Interviewer: What stands out at this site on biphenyl-2,3-diol 1,2-dioxygenase from Chloroflexota?

Designer: A strand glutamate, a negative charge amid aromatic side chains. Every structure and binding effect here is computed, and however plausible, none is measured.

Interviewer: The target sequence is MVKPKSLGHVVLRVRELTRAESFYTKILSLDVQAKIDDKMVFLTSNSESSHELALLEIGKNAPGPNPDGVGLYHTAWRYSSLEELRKLHKTLIENSIESGIGNHGISIGIYFFDPDGNEIEAYYELPKTYWPKENIFSGDYFPDGLDTELNTLEKTQ

The starting binder, a 92-residue minibinder, is MSEEEIEELVEEVAEADDEDFLDKIYELLKRVGSKELQKRARKRGDSELAFELQRALRRLLFHIRDDDYSRKEVMRALRRFVRFAREILEQQ

Here is the predicted structure of the unmutated complex.
Amino acid sequence: MVKPKSLGHVVLRVRELTRAESFYTKILSLDVQAKIDDKMVFLTSNSESSHELALLEIGKNAPGPNPDGVGLYHTAWRYSSLEELRKLHKTLIENSIESGIGNHGISIGIYFFDPDGNEIEAYYELPKTYWPKENIFSGDYFPDGLDTELNTLEKTQ
Amino acid sequence: MSEEEIEELVEEVAEADDEDFLDKIYELLKRVGSKELQKRARKRGDSELAFELQRALRRLLFHIRDDDYSRKEVMRALRRFVRFAREILEQQ
């Protein structure tokens, strides 16, 4: 019996490639590894990876994601610290991007949309000493802001 | 606010002329009071429903910020938001 080593990458459909590329490089600071014509861009957060994300242009008039349909709920990008999340949150505010904040017990996440309505979670997984002993995906979802959540967790090392 | 009042507001948005459409949406959002509903749901332990209401609101606002928004897409997002709002009201 064999299993995959890891999730390799995700491909997102976008309406306009240049707009989407600008978003992912500016907001998530992803690096462009390759492009194919004006149709596809390959992106990564890790210089040793060929790509973790690809963007495929399907046209300006394409319908956006259907939140009631079967399919992708969101993509999630892991950050190394609460301070990195705070810096991202500031970038979202400076670019007028609405976000939601969630505390899931084992992680704190920032939720927002790309220009085509694909949802992104940016999260930091807490040290295991802070994990709930039961329901490890419990916790509160609320709009109080990242600083409020950090004050609750200020004992984090 | 009652579920019947919300449904009436939704119908008023759906029937609004283009020049009144966004105003009707903002009136509905103000009367529903999303932050108060989120707080109510969290207080009774339903944090998932509170988040889904917030997420639905974020998606609605995402659509209406576009200068050439689609009324069809906006109404879909609004009805989804209202569905979560009504679910919170039904469990009181």

How do they meet?

Designer: Binder helix 4 crosses that glutamate, target E119, and its neighbors Y73, Y111 and F113. Helix 5 meets the target loop carrying P67 and D68. Each step edits the parent, the best binder so far.

Interviewer: Would Q54S with R59L tighten or loosen the grip on the target?

Designer: Neither, the prediction suggests, so the parent stays. In helix 4, Q54 only grazes the target, while serine touches target Y141. L59 keeps arginine's contact with target P67 and F113 but loses its hydrogen bond to the G117 backbone.

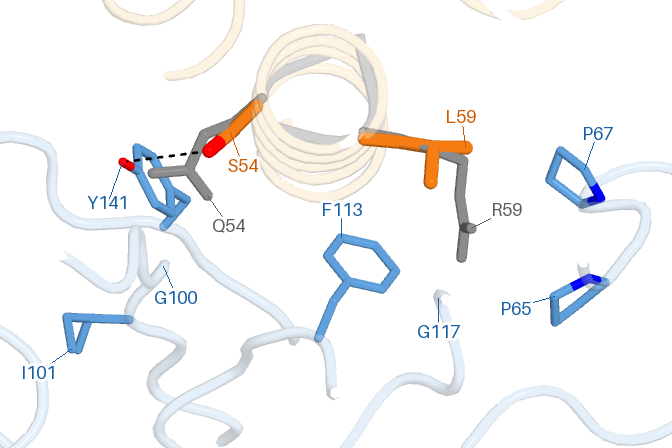
Q54S and R59L near target P67, F113 and Y141, with old side chains gray, new ones orange and target residues blue. Each close-up shows one of several predicted models, with close polar atoms joined by dashes; the text goes by what most predictions agree on, which may be fewer bonds.

Interviewer: Would you expect R80M to help the binder engage?

Designer: No, predicted engagement seems unaffected, and we keep the parent. Methionine in helix 5 still touches target P67 but cannot form arginine's salt bridge to D68. The pose shifts, and binder R83 loses its D68 bridge too, while binder R76 reaches P67, perhaps compensating.

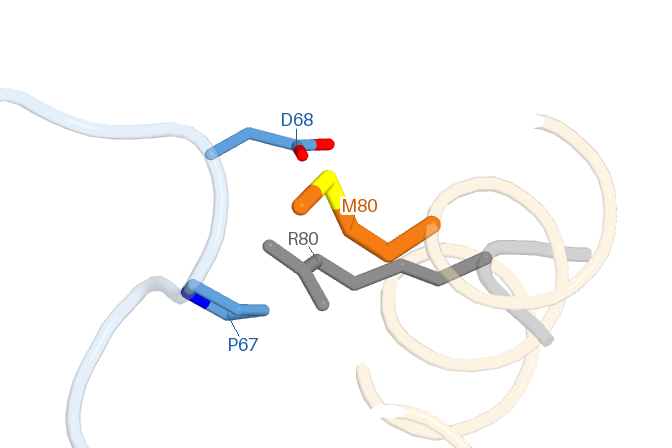
R80M beside target P67 and D68.

Interviewer: Can you tell me whether R58G improves or worsens binding?

Designer: It worsens predicted binding sharply and is dropped. R58, in helix 4, lies against target S99, G100 and Y111 and pairs with E119. With glycine, no reliable pose emerges, probably because charge, packing and some helix stability all go at once.

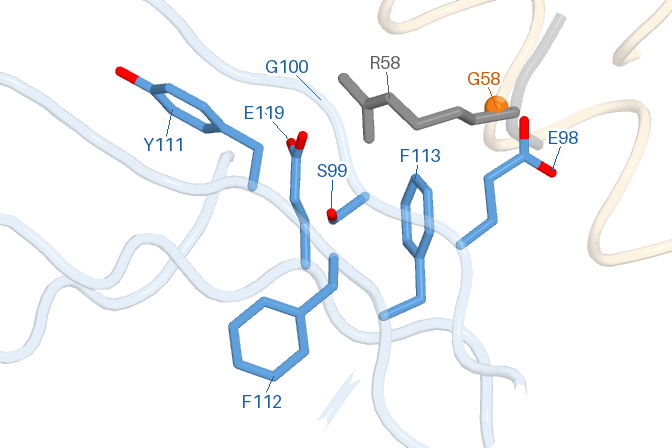
R58G near target S99, G100, Y111 and E119.

Interviewer: Evaluate R42N with R59L: better binder, worse or equivalent?

Designer: A better binder by prediction, and our new parent. In helix 3, position 42 trades contact with target F142 for a hydrogen bond to the Y141 backbone. L59 again suits the nonpolar P67 and F113, and binder R58 gains contact with target E98 and F113. Neither edit is tested alone, so they share the credit.

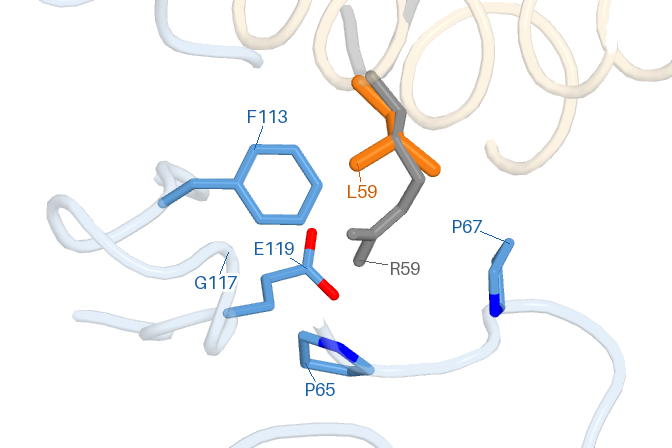
R59L near target P67, F113 and G117.

Interviewer: Would K39Y, F62L and R80S tighten or loosen the grip?

Designer: Tighten it, as modelled, and all three carry forward. Position 39 in helix 3 gives up target P143 and a salt bridge to D144. L62 in helix 4 retains only target P115 from phenylalanine's wider footprint. S80 keeps P67 and replaces the D68 bridge with a hydrogen bond. Elsewhere, binder R55 gains target F113, binder D66 pairs with target R19, and binder E73 reaches target P63. Smaller side chains may let the helices settle better, but no edit is isolated.

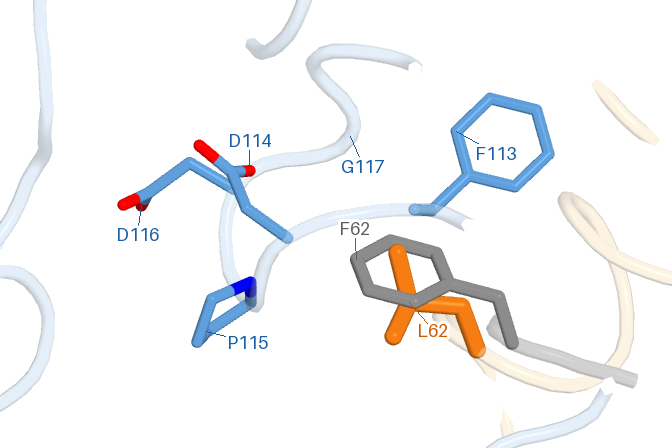
F62L near target F113, P115 and G117.

Interviewer: Would you expect F51P, L62F and R76V to help?

Designer: No, they should hinder engagement badly, and are discarded. Position 51 loses target Y111 and Y141, and V76 in helix 5 keeps P67 but loses N66 and the hydrogen bond to the G64 backbone. F62 regains a wider footprint, yet binder R55 and R58 shed contacts. Proline disrupting helix 4 is a plausible cause, though unproven.

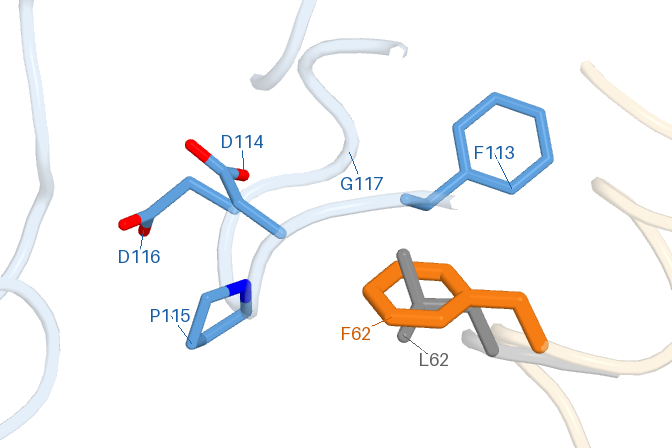
L62F near target F113, D114, P115 and G117.

Interviewer: Do L62Y and R83E improve or worsen binding?

Designer: They worsen it greatly in the prediction, so the parent stands. L62 touches target P115, and R83 in helix 5 pairs with target D68, but the variant has no dependable placement. Glutamate could repel D68, or tyrosine could crowd the P115 loop.

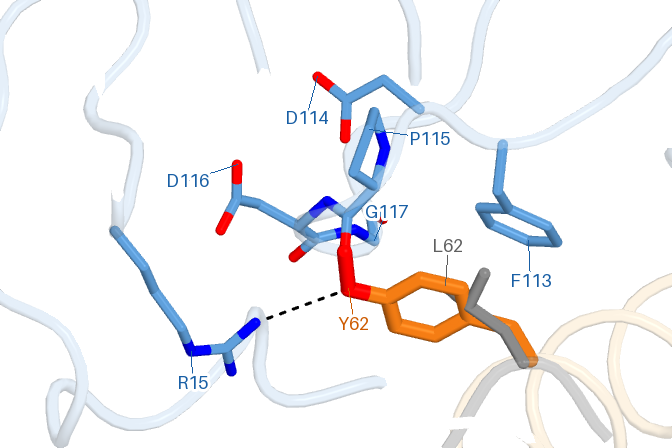
L62Y near target F113, P115 and G117.

Interviewer: Evaluate R55W, R58L and L59K: better, worse or equivalent?

Designer: A far worse predicted binder, also rejected. Both helix 4 arginines pair with target E119, and R55 hydrogen-bonds to the Y73 backbone. Tryptophan and leucine cannot supply that charge, while lysine puts one beside the nonpolar P67 and F113. Any of these may explain why the docking becomes uncertain.

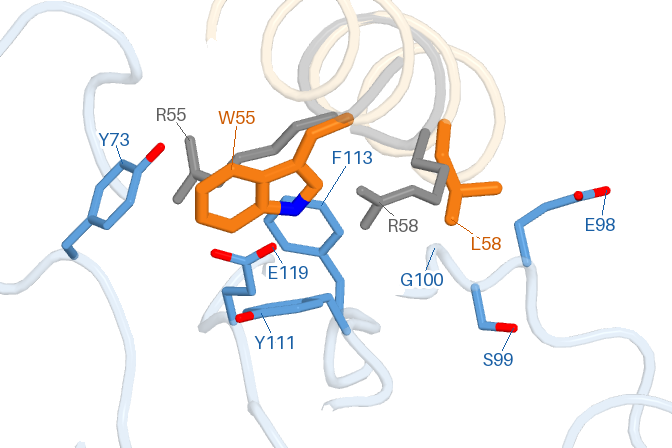
R55W and R58L, overlaid on the parent's pose, near target Y73, F113 and E119.

Interviewer: Would F51M alone tighten or loosen the grip?

Designer: Neither, by prediction, and F51 stays. Methionine loses target Y111 but keeps Y141, which binder Q54 now touches too. An aromatic ring seems optional here.

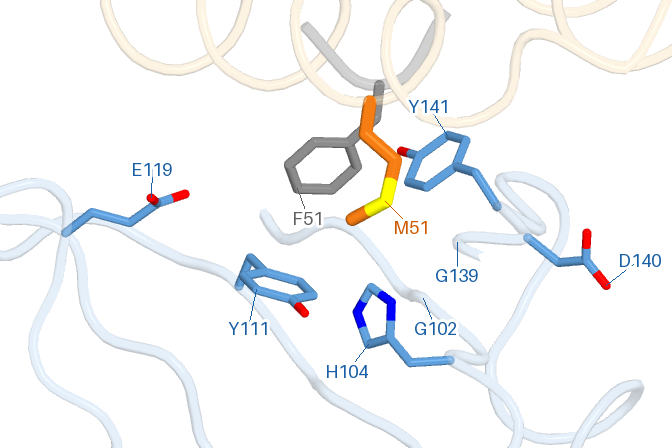
F51M near target Y111 and Y141.

Interviewer: Would you expect S47T to help?

Designer: No, modelled engagement seems unaffected, so it isn't kept. S47 in helix 4 hydrogen-bonds to the target's G139 backbone and touches Y141. Threonine merely brushes that loop, suggesting those contacts contribute little.

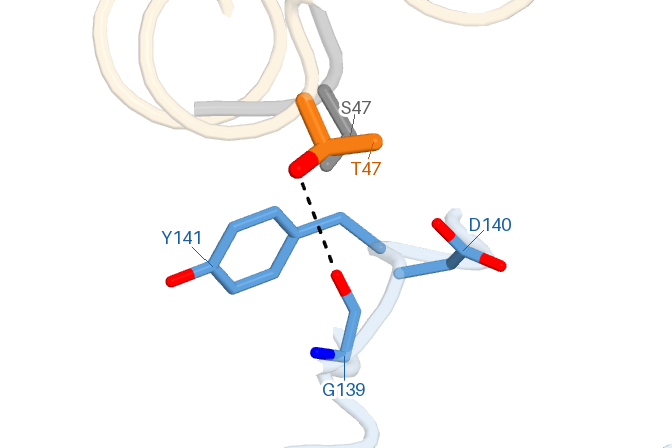
S47T beside target G139, D140 and Y141.

Interviewer: Can you tell me what R58S with S80R does to binding?

Designer: It worsens predicted binding, and the parent holds. S58 touches target E98 and F113 but loses S99, Y111 and the E119 bridge. R80 restores a bridge to target D68, while binder R65 loses its bridge to E98. Given the glycine result, I suspect position 58, though S80R may contribute.

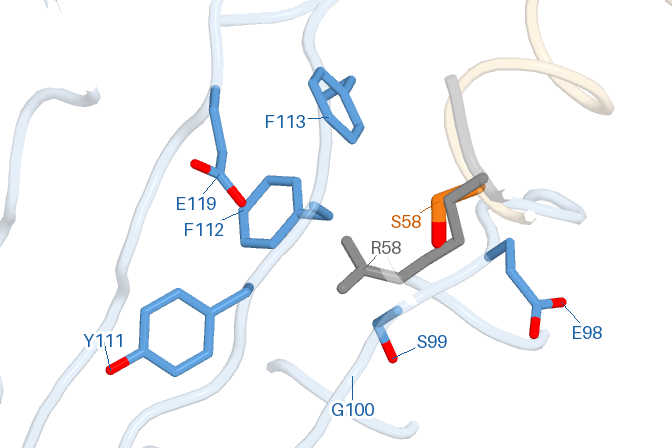
R58S near target E98, Y111, F113 and E119.

Interviewer: Evaluate F84H: better, worse or equivalent?

Designer: Better, as computed, and it becomes the parent. Neither side chain at this helix 5 position makes lasting contact with the target. Binder R65 gains packing against target E98, but the contacts don't really explain the improvement.

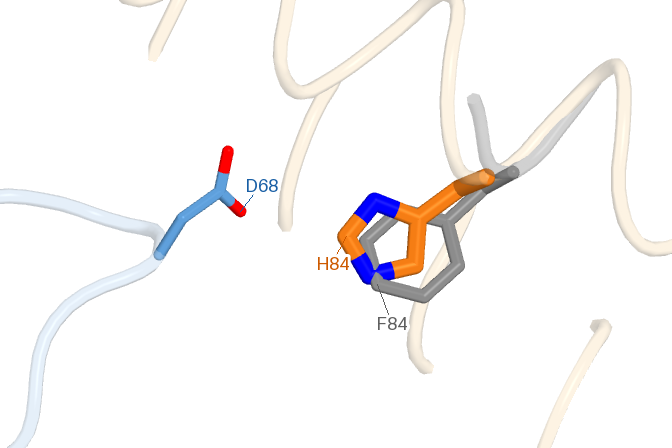
F84H with target D68.

Interviewer: Would R83K tighten or loosen the grip?

Designer: Loosen it greatly, the prediction says, so R83 stays. Arginine pairs with target D68, and lysine leaves no trustworthy pose despite keeping the charge. Arginine's reach or its broad hydrogen-bonding tip may matter, although the earlier R80M variant tolerates losing this bridge.

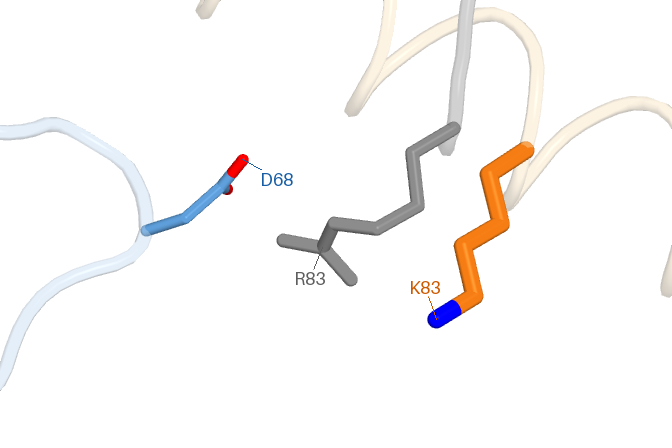
R83K, overlaid on the parent's pose, with target D68.

Interviewer: Would you expect S47T and F51M together to help?

Designer: No, predicted engagement is about the same, and the parent remains. S47 now only skims the target's G139 to Y141 stretch, while F51 touches Y111 and Y141. Neither replacement holds a consistent contact, so this edge looks forgiving.

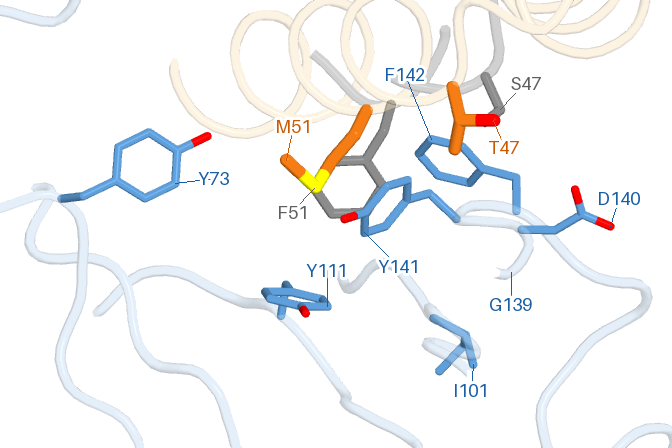
S47T and F51M near target Y111, G139 and Y141.

Interviewer: Does R55M improve or worsen binding?

Designer: It worsens it severely in the prediction and is dropped. R55 lies against target Y73 and F113, bonds to the Y73 backbone and pairs with E119. Methionine is long but has no charge or hydrogen-bond donor, and the complex loses a credible pose. Nonpolar bulk alone appears insufficient.

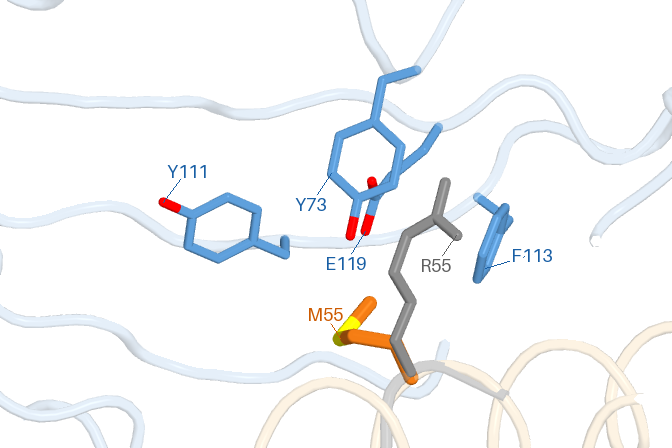
R55M, overlaid on the parent's pose, near target Y73, F113 and E119.

Interviewer: Evaluate L61S: better, worse or equivalent?

Designer: Equivalent, as modelled, so L61 stays. This helix 4 position swaps packing against target E98 for a hydrogen bond to it, and binder R65 gains one to the target's S96 backbone. Either chemistry seems acceptable.

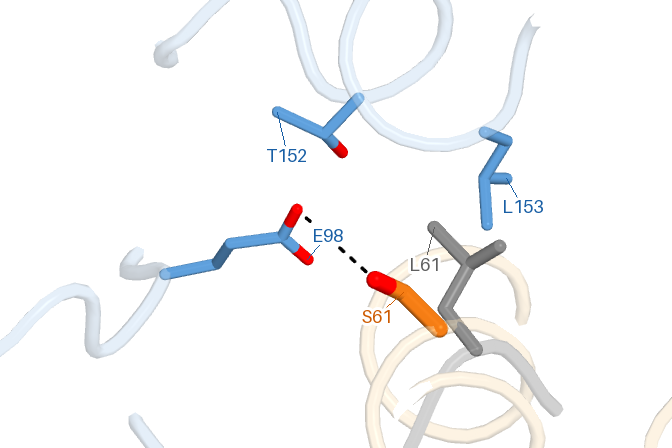
L61S beside target E98.

Interviewer: Would F51M, S70I and E73D tighten or loosen the grip?

Designer: Loosen it markedly, by prediction, and they are rejected. No convincing pose remains. F51M is tolerated alone, which points toward the others. Binder S70, in a loop, has no stable target contact, but isoleucine might distort that loop. Binder E73 in helix 5 pairs with target R15, touches P63 and bonds to the G64 backbone, and the shorter aspartate may not reach.

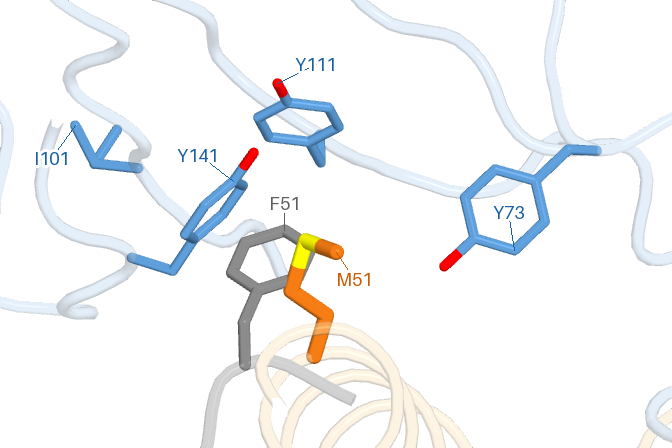
F51M, overlaid on the parent's pose, near target Y111 and Y141.

Interviewer: Which design is best overall?

Designer: The one carrying K39Y, R42N, R59L, F62L, R80S and F84H. Its interface is confidently modelled, and it is predicted to bind far better than the start.

Its sequence is MSEEEIEELVEEVAEADDEDFLDKIYELLKRVGSKELQYRANKRGDSELAFELQRALRLLLLHIRDDDYSRKEVMRALRSFVRHAREILEQQ

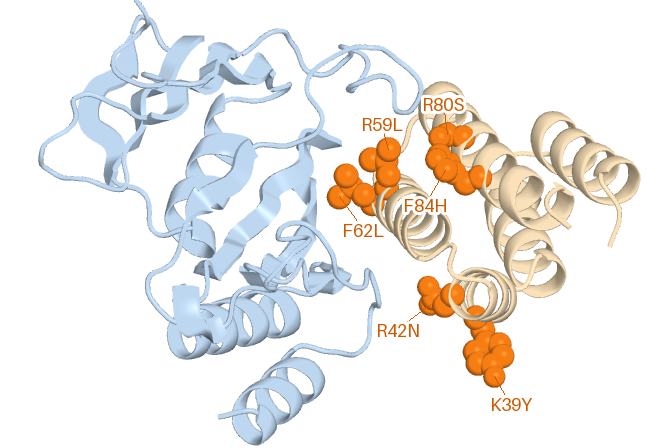
The final complex, with the target pale blue, the binder pale orange and changed side chains as orange spheres.

Interviewer: What does this target want from a binder?

Designer: The predictions favor arginines at binder positions 55 and 58, pairing with target E119 amid its aromatic neighbors, and at 83, facing D68. With less direct evidence, they favor leucines at 59 and 62 against target F113 and P115, serine at 80 beside D68, and E73 and R76 reaching the target's P63 to P67 loop. Histidine at 84 is preferred for unclear reasons, while 47, 51 and 61 tolerate modest changes. They disfavor removing the central charges, substituting lysine at 83 and, more tentatively, putting proline in helix 4 or an acid opposite D68.